Engineer: The target is dUTP diphosphatase from Cellvibrionales: MATIKFKRLGEHGLPLPSRGNEFAAGVDMAYAGESTVIAAGQRKLLKSGFSVMLPAGHYGRIAPRSGLAYKHGIDVMAGVIDIDYRGEVGIILYNTSEKDFIVSFGDKIAQLVVEAISYASPELVDELPETDRGEGGYGSTGHSVLA

The starting antibody Fv, numbered sequentially along each chain, is: VH: QVQLQESGAELVRPGASVKLSCKASGYTFSLYNINWVKQRPGQGLEWIGNIEVLDDDINYNQKFKDKATLTVDKSSNTAYIQLSSPTSEDSAVYYCTRWHGGKRYWGQGTTLTVSA VL: DIQLTQSPALMSASPGEKVTMTCSASSSVLSVYWYQQKPRSSPKPWIYLTKNLFSGVPARFSGSGSGTSYSLTISSMEAEDAATYYCQQQFLPPHTFGGGTKLELK

Here is the predicted structure of the unmutated complex.
């Protein structure tokens, strides 16, 4: 069984990142830094207190927590963690709301989703094979499930 | 091995501005905060403020906003506190600290004496 | 600003006694942090997130509380526990300290 390996950075008592339940797609990531404020409309890089080793054939994606997104307007910027990254996992939160957002030590501020990925090499070609769809992308199959 | 090396003891006259330093090592300086804490002889701890070095944000305790100026020099991994118009009330040990993950690392403290 | 009030300011205990000291916040904080300071030394991290002991802290220490009311307890006083204990909040800047509780060996 593949695992996500976490290394604790420094001496701190944050628990090992875990899933909220057995069906959760992401592992909850907590804020390891000193309490701070993300001003309305601003972004801030927040530290997790851990580095990570991802299983082969996967990368990590820092994803927003739905409660923070809906209730407080908090989104995640960037968030791709490559398999060879060994620095502290950083979480860039963007405050889309008109209210300042307080982030305290130990708050669950994002989730880590480990996703399978293809490392297919880019190749330049002169032609692509034709398909029935061709160049008819935008709206060729409809824009709404209600139409 | 986080280490915070503070400057040596200072003796100043009232009104003569003074700047204390804190050189950090054992971690990536630009990624973490530096806090300053004051302790008068036989007294408790007072949080002066911090610099969020990554973002260049400075947060002051309101009590110290007109007394202390916090700065950093990222090229030398050094944090500074400047005290304006010192009085005998400013005679204290000044600690620089680094807080992360619930743990506060402390410098050895710098004793400032303001002679009346 | 969130003010922390520690009580008592000074207390004494004999070896083996249970010791409890308190830290009250002027508004709700999620947790507090405790430091032990002995004379002529920098404060030492002691308890984080209200209840968790740092490495090397004796198991006789414990912390508890929530909201505005927190405490540090020593189940059985030992001579080495004589020190001043400070609480701190990290919920909202400024990250204020309590005034301290000086614990003396009786």
């Amino acid at each position: 069984m593949a695992t996500i390996k976490f290394k604790r950075l420094g001496e701190h008592g944050l628990p090992l990142p875990s899933r909220g339940n057995e069906f959760a797609a992401g592992v909850d990531m907590a804020y390891a830094g000193e309490s701070t404020v993300i001003a309305a409309g601003q972004r801030k890089l927040l530290k997790s207190g851990f580095s990570v080793m991802l299983p082969a054939g996967h990368y990590g994606r820092i994803a927003p927590r739905s409660g923070l997104a809906y209730k407080h307007g908090i989104d995640v910027m960037a968030g791709v963690i490559d398999i060879d990254y060994r620095g502290e996992v950083g979480i860039i939160l963007y405050n889309t709301s008109e209210k300042d957002f307080i982030v305290s030590f130990g708050d669950k501020i994002a989730q880590l989703v480990v996703e399978a990925i293809s490392y297919a090499s880019p190749e330049l070609v002169d032609e692509l094979p034709e398909t029935d769809r061709g160049e008819g992308g935008y709206g060729s199959t409809g824009h709404s499930v209600l139409a | 091995q986080v280490q915070l090396q503070e400057s040596g003891a200072e003796l100043v006259r009232p009104g003569a501005s003074v700047k204390l330093s804190c050189k950090a090592s054992g971690y990536t300086f630009s990624l973490y905060n530096i806090n300053w804490v004051k302790q008068r002889p036989g007294q408790g701890l007072e949080w002066i403020g911090n610099i969020e070095v990554l973002d260049d944000d400075i947060n002051y305790n309101q009590k110290f906003k007109d007394k202390a100026t916090l700065t950093v020099d990222k090229s030398s991994n050094t944090a500074y506190i400047q005290l304006s118009s010192p009085t005998s009330e400013d005679s204290a040990v000044y600690y620089c600290t680094r807080w992360h993950g619930g743990k506060r690392y402390w410098g050895q403290g710098t004793t400032l004496t303001v002679s009346a | 600003d969130i003010q922390l009030t520690q009580s008592p300011a000074l207390m004494s205990a004999s070896p083996g006694e249970k010791v409890t000291m308190t830290c009250s916040a002027s508004s709700s904080v999620l947790s507090v942090y405790w430091y032990q300071q002995k004379p002529r030394s920098s404060p030492k991290p002691w308890i984080y997130l209200t209840k968790n002991l740092f490495s090397g802290v004796p198991a006789r220490f414990s912390g508890s509380g929530s909201g505005t009311s927190y405490s540090l307890t020593i189940s059985s006083m030992e001579a080495e526990d004589a020190a001043t204990y400070y609480c701190q909040q990290q919920f909202l800047p400024p990250h204020t300290f309590g005034g301290g509780t000086k614990l003396e060996l009786k």

Analyst: Every structure and every effect on binding here is computed, not measured.

Engineer: Which way does binding move with heavy-chain H100N and light-chain Q90T?

Analyst: Sharply downward, by prediction. Heavy-chain His100 starts out packed against target Ala32 and Lys47, hydrogen-bonding to Glu88 and the Ala32 backbone, while light-chain Gln90 bonds through its backbone to target Ser35. The variant has no reliable pose, so the cause is unclear.

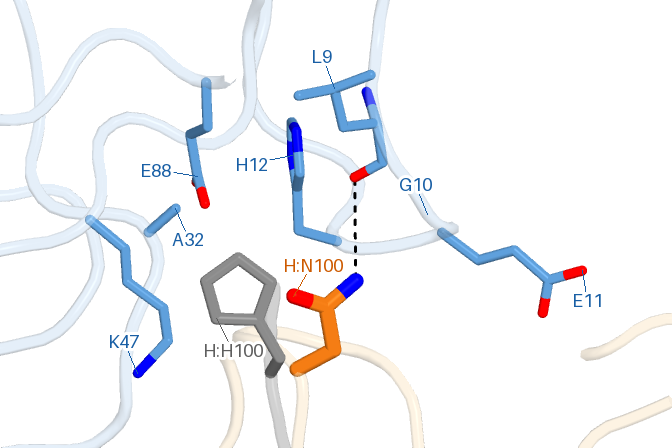
Heavy-chain H100N, with the old side chain gray, the new one orange, and target residues including Ala32, Lys47 and Glu88 blue. Dashes in these pictures mark polar contacts in a single prediction; the text goes by what most predictions agree on, which may be fewer bonds.

Engineer: Is heavy-chain N33R/E52Q worth synthesizing for tighter binding?

Analyst: No, it is predicted to bind far worse. Heavy-chain Asn33 hydrogen-bonds to target Glu34, and heavy-chain Glu52 engages target Thr36 and Lys44. The new contacts are uncertain, but glutamine cannot keep the salt bridge to Lys44, and arginine may be too long.

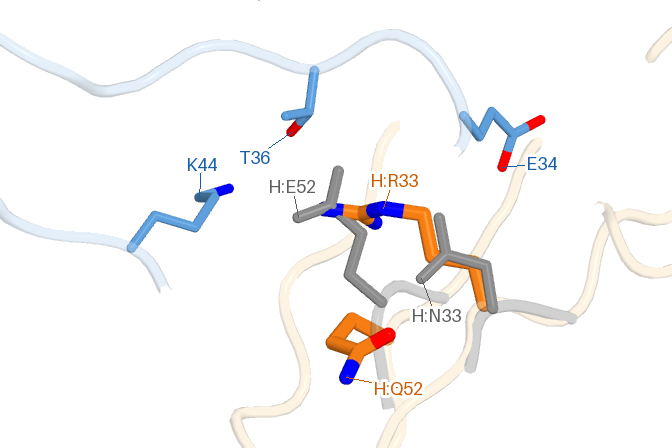
Heavy-chain N33R/E52Q laid onto the earlier pose, with target Glu34, Thr36 and Lys44.

Engineer: How does affinity change with heavy-chain H100D and light-chain F91Y?

Analyst: Predicted affinity holds steady, so neither is kept. The aspartate gives up histidine's contacts and only grazes target Gly10 and Glu11. The tyrosine retains a backbone hydrogen bond to target Ser104 and adds packing there, while heavy-chain Asp55 gains a salt bridge to target Lys44. Gains may offset losses.

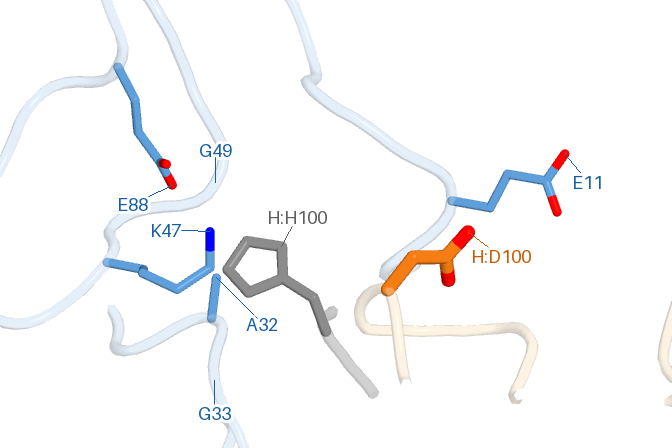
Heavy-chain H100D, with target Glu11, Ala32, Lys47 and Glu88.

Engineer: Would heavy-chain G101A with light-chain F54Q bind better or worse than the working design?

Analyst: Worse, as modelled, with no dependable pose. Heavy-chain Gly101 bonds backbone to backbone with target Ala32, whereas light-chain Phe54 only brushes target Glu11. That close backbone approach may leave little room for a methyl group, though the mutations cannot be separated.

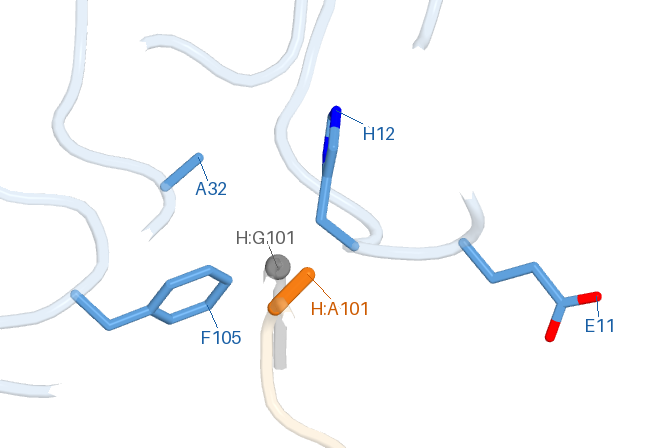
Heavy-chain G101A, with target Glu11, His12, Ala32 and Phe105.

Engineer: A colleague thinks heavy-chain R104Y with light-chain F91Y binds more poorly. What is your view?

Analyst: The prediction agrees, by a wide margin. Heavy-chain Arg104 hardly reaches target Glu34, and light-chain Phe91 uses its backbone to bond to target Ser104. With the new pose unresolved, contacts explain little. Losing positive charge near a glutamate may matter.

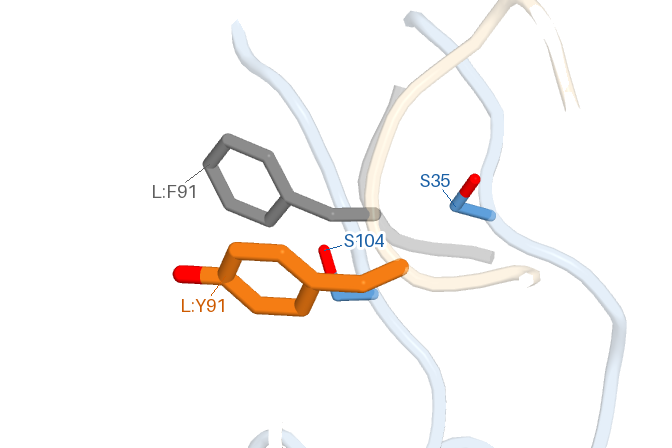
Light-chain F91Y, with target Ser35 and Ser104.

Engineer: In which direction does light-chain Y48Q/L49M take binding?

Analyst: Neither, by prediction. Glutamine loses tyrosine's packing against target Gly13, while methionine takes over leucine's contact with target Phe105. The pose shifts: heavy-chain Glu52 and Leu54 let go of target Thr36, Lys44 and Leu45, but new heavy-chain contacts with target Leu9, Glu11 and Lys47 may compensate.

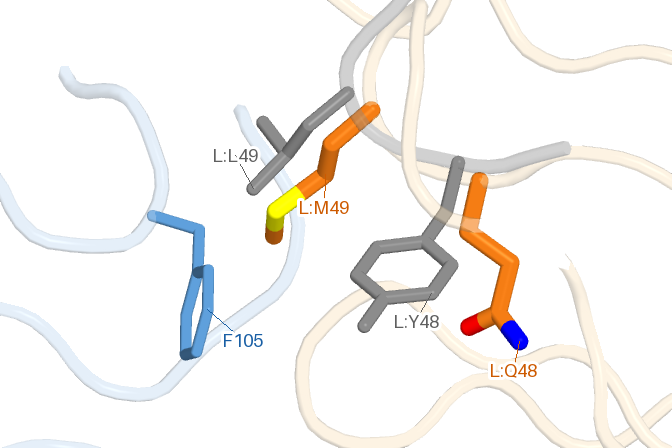
Light-chain Y48Q/L49M and target Phe105, with the old binder laid onto the new pose.

Engineer: Would heavy-chain H100E/G102I be worth making?

Analyst: No, expected binding is much weaker, and the pose is uncertain. Glutamate would put negative charge where histidine bonds to target Glu88. Isoleucine adds branched bulk where glycine just reaches target Phe105. Either could unsettle CDR-H3.

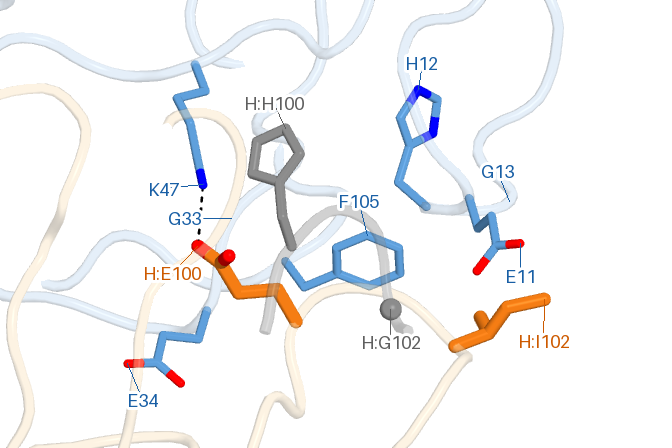
Heavy-chain H100E/G102I, with target Glu11, Glu34, Lys47 and Phe105.

Engineer: What happens to affinity with heavy-chain H100D/G101A?

Analyst: Predicted affinity falls steeply, and no trustworthy pose emerges. Both original residues hydrogen-bond to the backbone of target Ala32. Aspartate is tolerated alongside light-chain F91Y, so the trouble may be the alanine, the absence of that tyrosine, or changing both neighbors together.

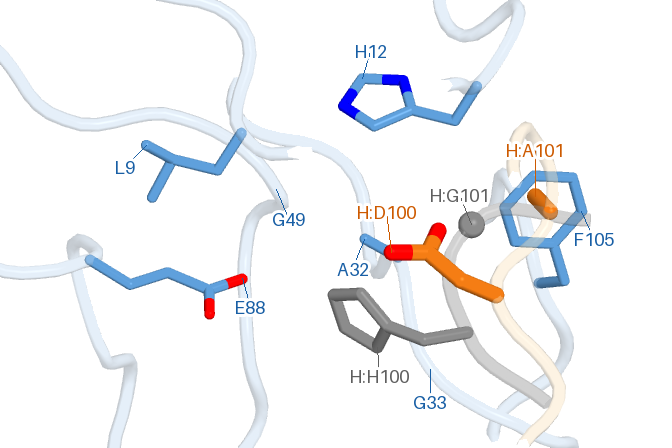
Heavy-chain H100D/G101A laid onto the earlier pose, with target Ala32, Glu88 and Phe105.

Engineer: Is heavy-chain L31M with light-chain Y48F better or worse?

Analyst: About the same in computed binding. Methionine keeps leucine's packing against target Lys47 and adds a backbone hydrogen bond to it. Phenylalanine lies against target His12 as well as Gly13, and heavy-chain Asp55 pairs with target Lys44. Extra contacts need not raise predicted affinity.

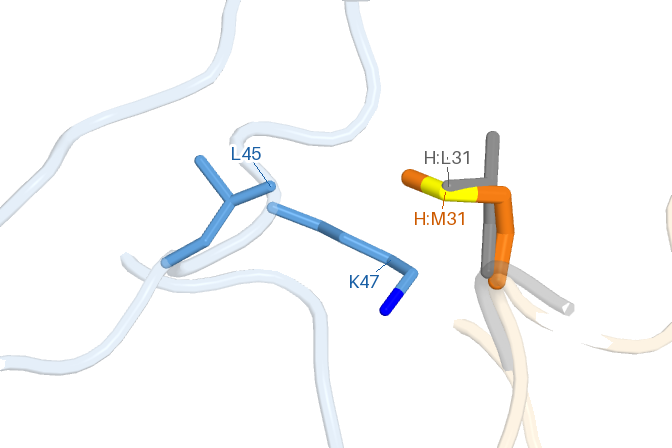
Heavy-chain L31M, with target Leu45 and Lys47.

Engineer: My colleague expects heavy-chain N35H/L54M to weaken binding. Do you?

Analyst: No, predicted binding is comparable. Histidine preserves asparagine's hydrogen bond to target Glu34 and packs there, while light-chain His95 loses that contact. Methionine, hydrophobic like leucine, still meets target Leu45, and heavy-chain Asp55 again pairs with target Lys44.

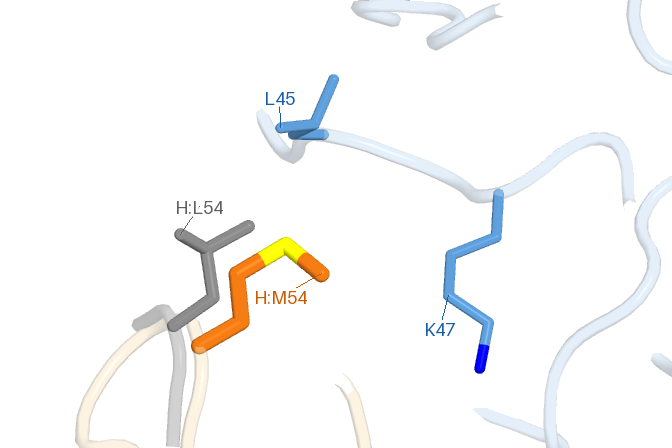
Heavy-chain L54M, with target Leu45 and Lys47.

Engineer: Which way does heavy-chain Y32K/W99T move binding?

Analyst: Far downward, as computed. Heavy-chain Tyr32 rests against target Lys47 and hydrogen-bonds to Glu88, while heavy-chain Trp99 covers target Gly33, Glu34 and Phe105. The variant cannot be placed reliably, plausibly because neither replacement supplies a broad aromatic face.

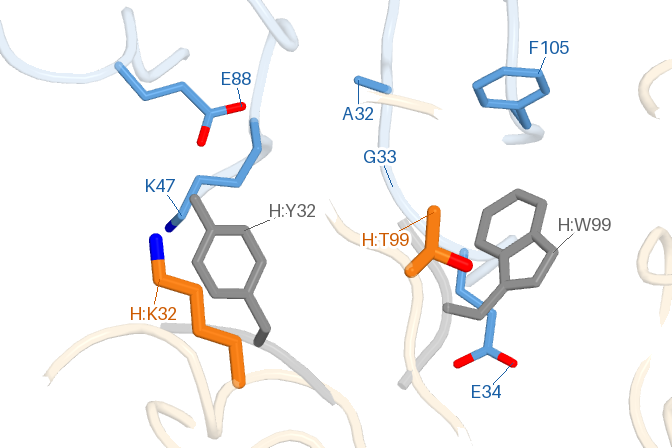
Heavy-chain Y32K/W99T laid onto the earlier pose, with target Glu34, Lys47, Glu88 and Phe105.

Engineer: Should I synthesize heavy-chain G101S with light-chain F91T?

Analyst: No, it is predicted to bind much worse and has no settled pose. The glycine and phenylalanine make backbone hydrogen bonds to target Ala32 and Ser104, respectively. Serine and threonine could make these too, but may favor different loop shapes.

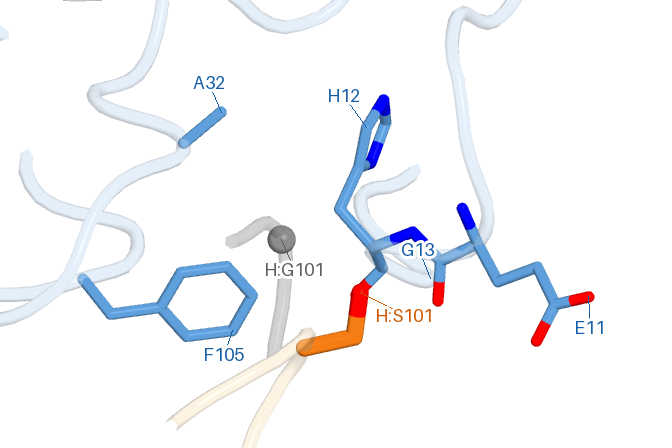
Heavy-chain G101S, with target His12, Ala32 and Phe105.

Engineer: Describe the change in affinity from heavy-chain Y32W/N33D.

Analyst: Predicted affinity drops sharply, with the new contacts unresolved. Asparagine can donate a hydrogen bond to target Glu34, whereas aspartate would probably repel it. Tryptophan may also fit poorly in tyrosine's place beside target Lys47 and Glu88.

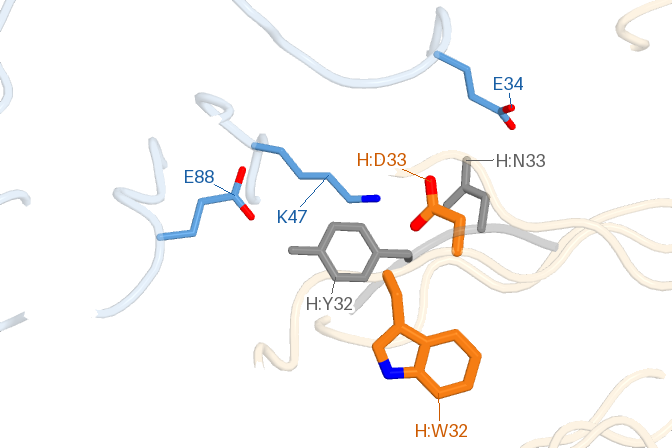
Heavy-chain Y32W/N33D, with target Glu34, Lys47 and Glu88.

Engineer: Would heavy-chain W99F with light-chain H95F bind better or worse?

Analyst: Far better, by prediction, and it replaces the starting sequence as the working design. Heavy-chain Phe99 covers target Gly33, Glu34 and Phe105, as tryptophan does. Light-chain Phe95 keeps histidine's packing against target Glu34 and extends it to Ser35. The two phenyl rings may fit this patch more snugly, though neither earns the credit alone. Heavy-chain Asp55 also bridges to target Lys44, but does so in neutral variants too.

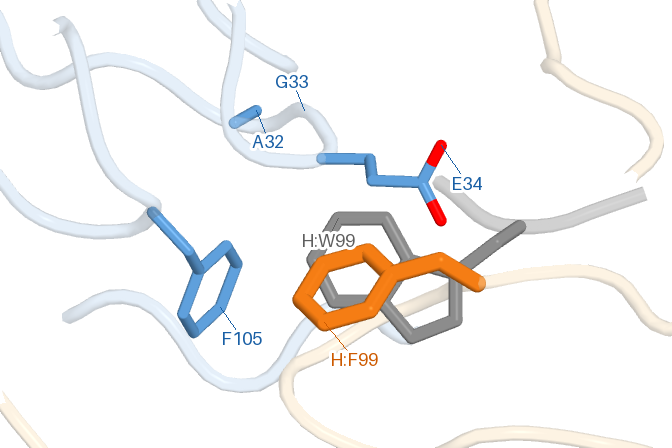
Heavy-chain W99F, with target Ala32, Gly33, Glu34 and Phe105.

Engineer: My colleague suspects heavy-chain Y32F with light-chain F91R binds more poorly than this working design. Is that so?

Analyst: Yes, modelled binding is worse. Phenylalanine retains little of tyrosine's contact with target Lys47. Light-chain position 91 trades packing against target Ile102 for contacts with Ser104 and a salt bridge to Asp107. Heavy-chain Leu31 and Lys103 gain bonds to target Lys47 and Glu11, respectively. These polar gains, which compete with water, may not repay the lost packing.

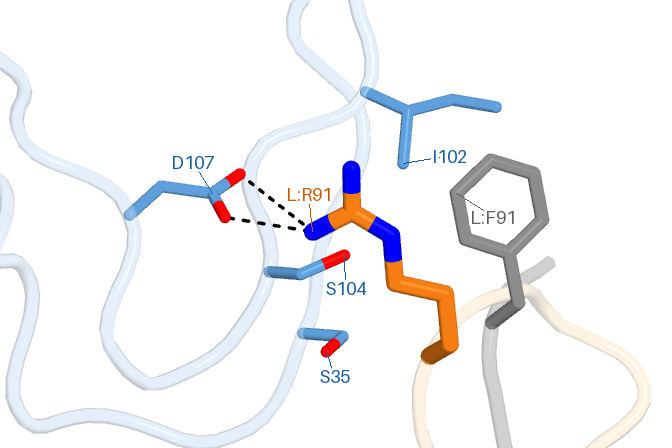
Light-chain F91R, with target Ile102, Ser104 and Asp107.

Engineer: What direction does binding take with heavy-chain L31Q and light-chain F91Y?

Analyst: Upward, by prediction, and both join the working design. Glutamine, like leucine, only skims target Lys47 and Glu88, and tyrosine keeps phenylalanine's packing against target Ile102. The contacts do not explain the gain, though a polar residue may suit those charged neighbors better.

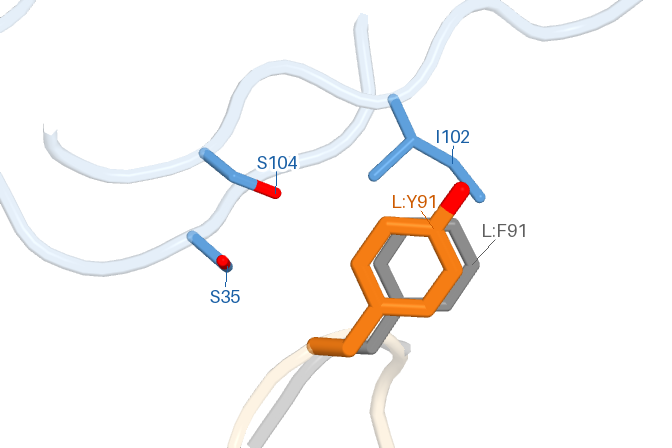
Light-chain F91Y, with target Ser35, Ile102 and Ser104.

Engineer: Is heavy-chain Q31D with light-chain P93L worth synthesizing?

Analyst: No, it is expected to bind worse. Aspartate gains a backbone hydrogen bond to target Lys47, and leucine, like proline, scarcely meets target Val37. Heavy-chain Lys103 gains a salt bridge to target Glu11, but heavy-chain Asp55 loses its own to target Lys44. Light-chain Tyr91 moves from target Ile102 to Ser104, perhaps because removing proline loosens CDR-L3.

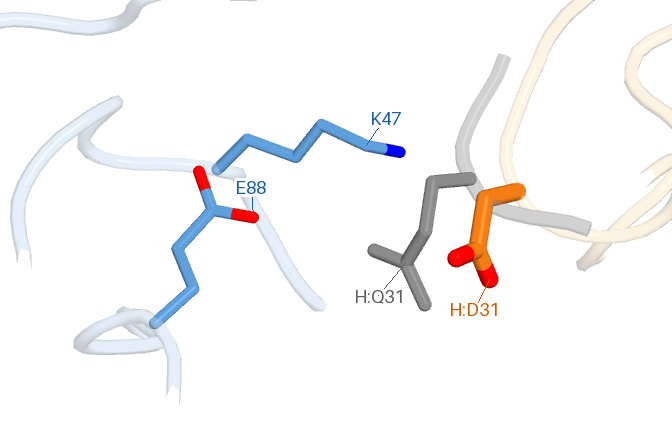
Heavy-chain Q31D, with target Lys47 and Glu88.

Engineer: Which design ranks highest overall?

Analyst: The one carrying heavy-chain L31Q/W99F and light-chain F91Y/H95F, which has a confident pose and far better predicted binding than the start: VH: QVQLQESGAELVRPGASVKLSCKASGYTFSQYNINWVKQRPGQGLEWIGNIEVLDDDINYNQKFKDKATLTVDKSSNTAYIQLSSPTSEDSAVYYCTRFHGGKRYWGQGTTLTVSA VL: DIQLTQSPALMSASPGEKVTMTCSASSSVLSVYWYQQKPRSSPKPWIYLTKNLFSGVPARFSGSGSGTSYSLTISSMEAEDAATYYCQQQYLPPFTFGGGTKLELK

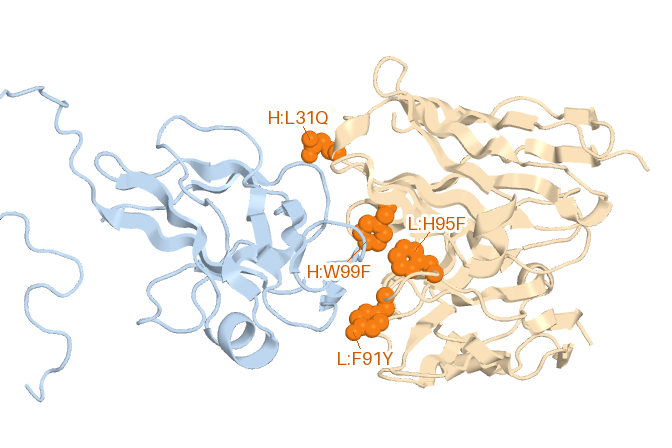
The final complex, with the target pale blue, the binder pale orange, and side chains that differ from the start as orange spheres.

Engineer: What does this target want from a binder?

Analyst: The predictions favor surrounding target Glu34 with hydrogen-bond donors at heavy-chain 33, 35 and 50, positive charge from heavy-chain Arg104, and phenylalanines at heavy-chain 99 and light-chain 95. Target Lys44 takes acidic partners, heavy-chain Glu52, Asp55 and Asp57.

Packing completes the interface. Light-chain Tyr91 and Leu92 meet target Ile102, light-chain Leu49 meets target Phe105, and heavy-chain Tyr32 and Leu54 meet target Lys47 and Leu45, respectively.

The predictions disfavor variants that put charge at heavy-chain 33, replace heavy-chain Tyr32, Gly101 or Arg104, or lose the aromatic ring at heavy-chain 99 or light-chain 91. Each of those warnings rests on paired mutations, so it is an inference. Overall, they favor preserving close packing and loop shape over simply adding polar contacts.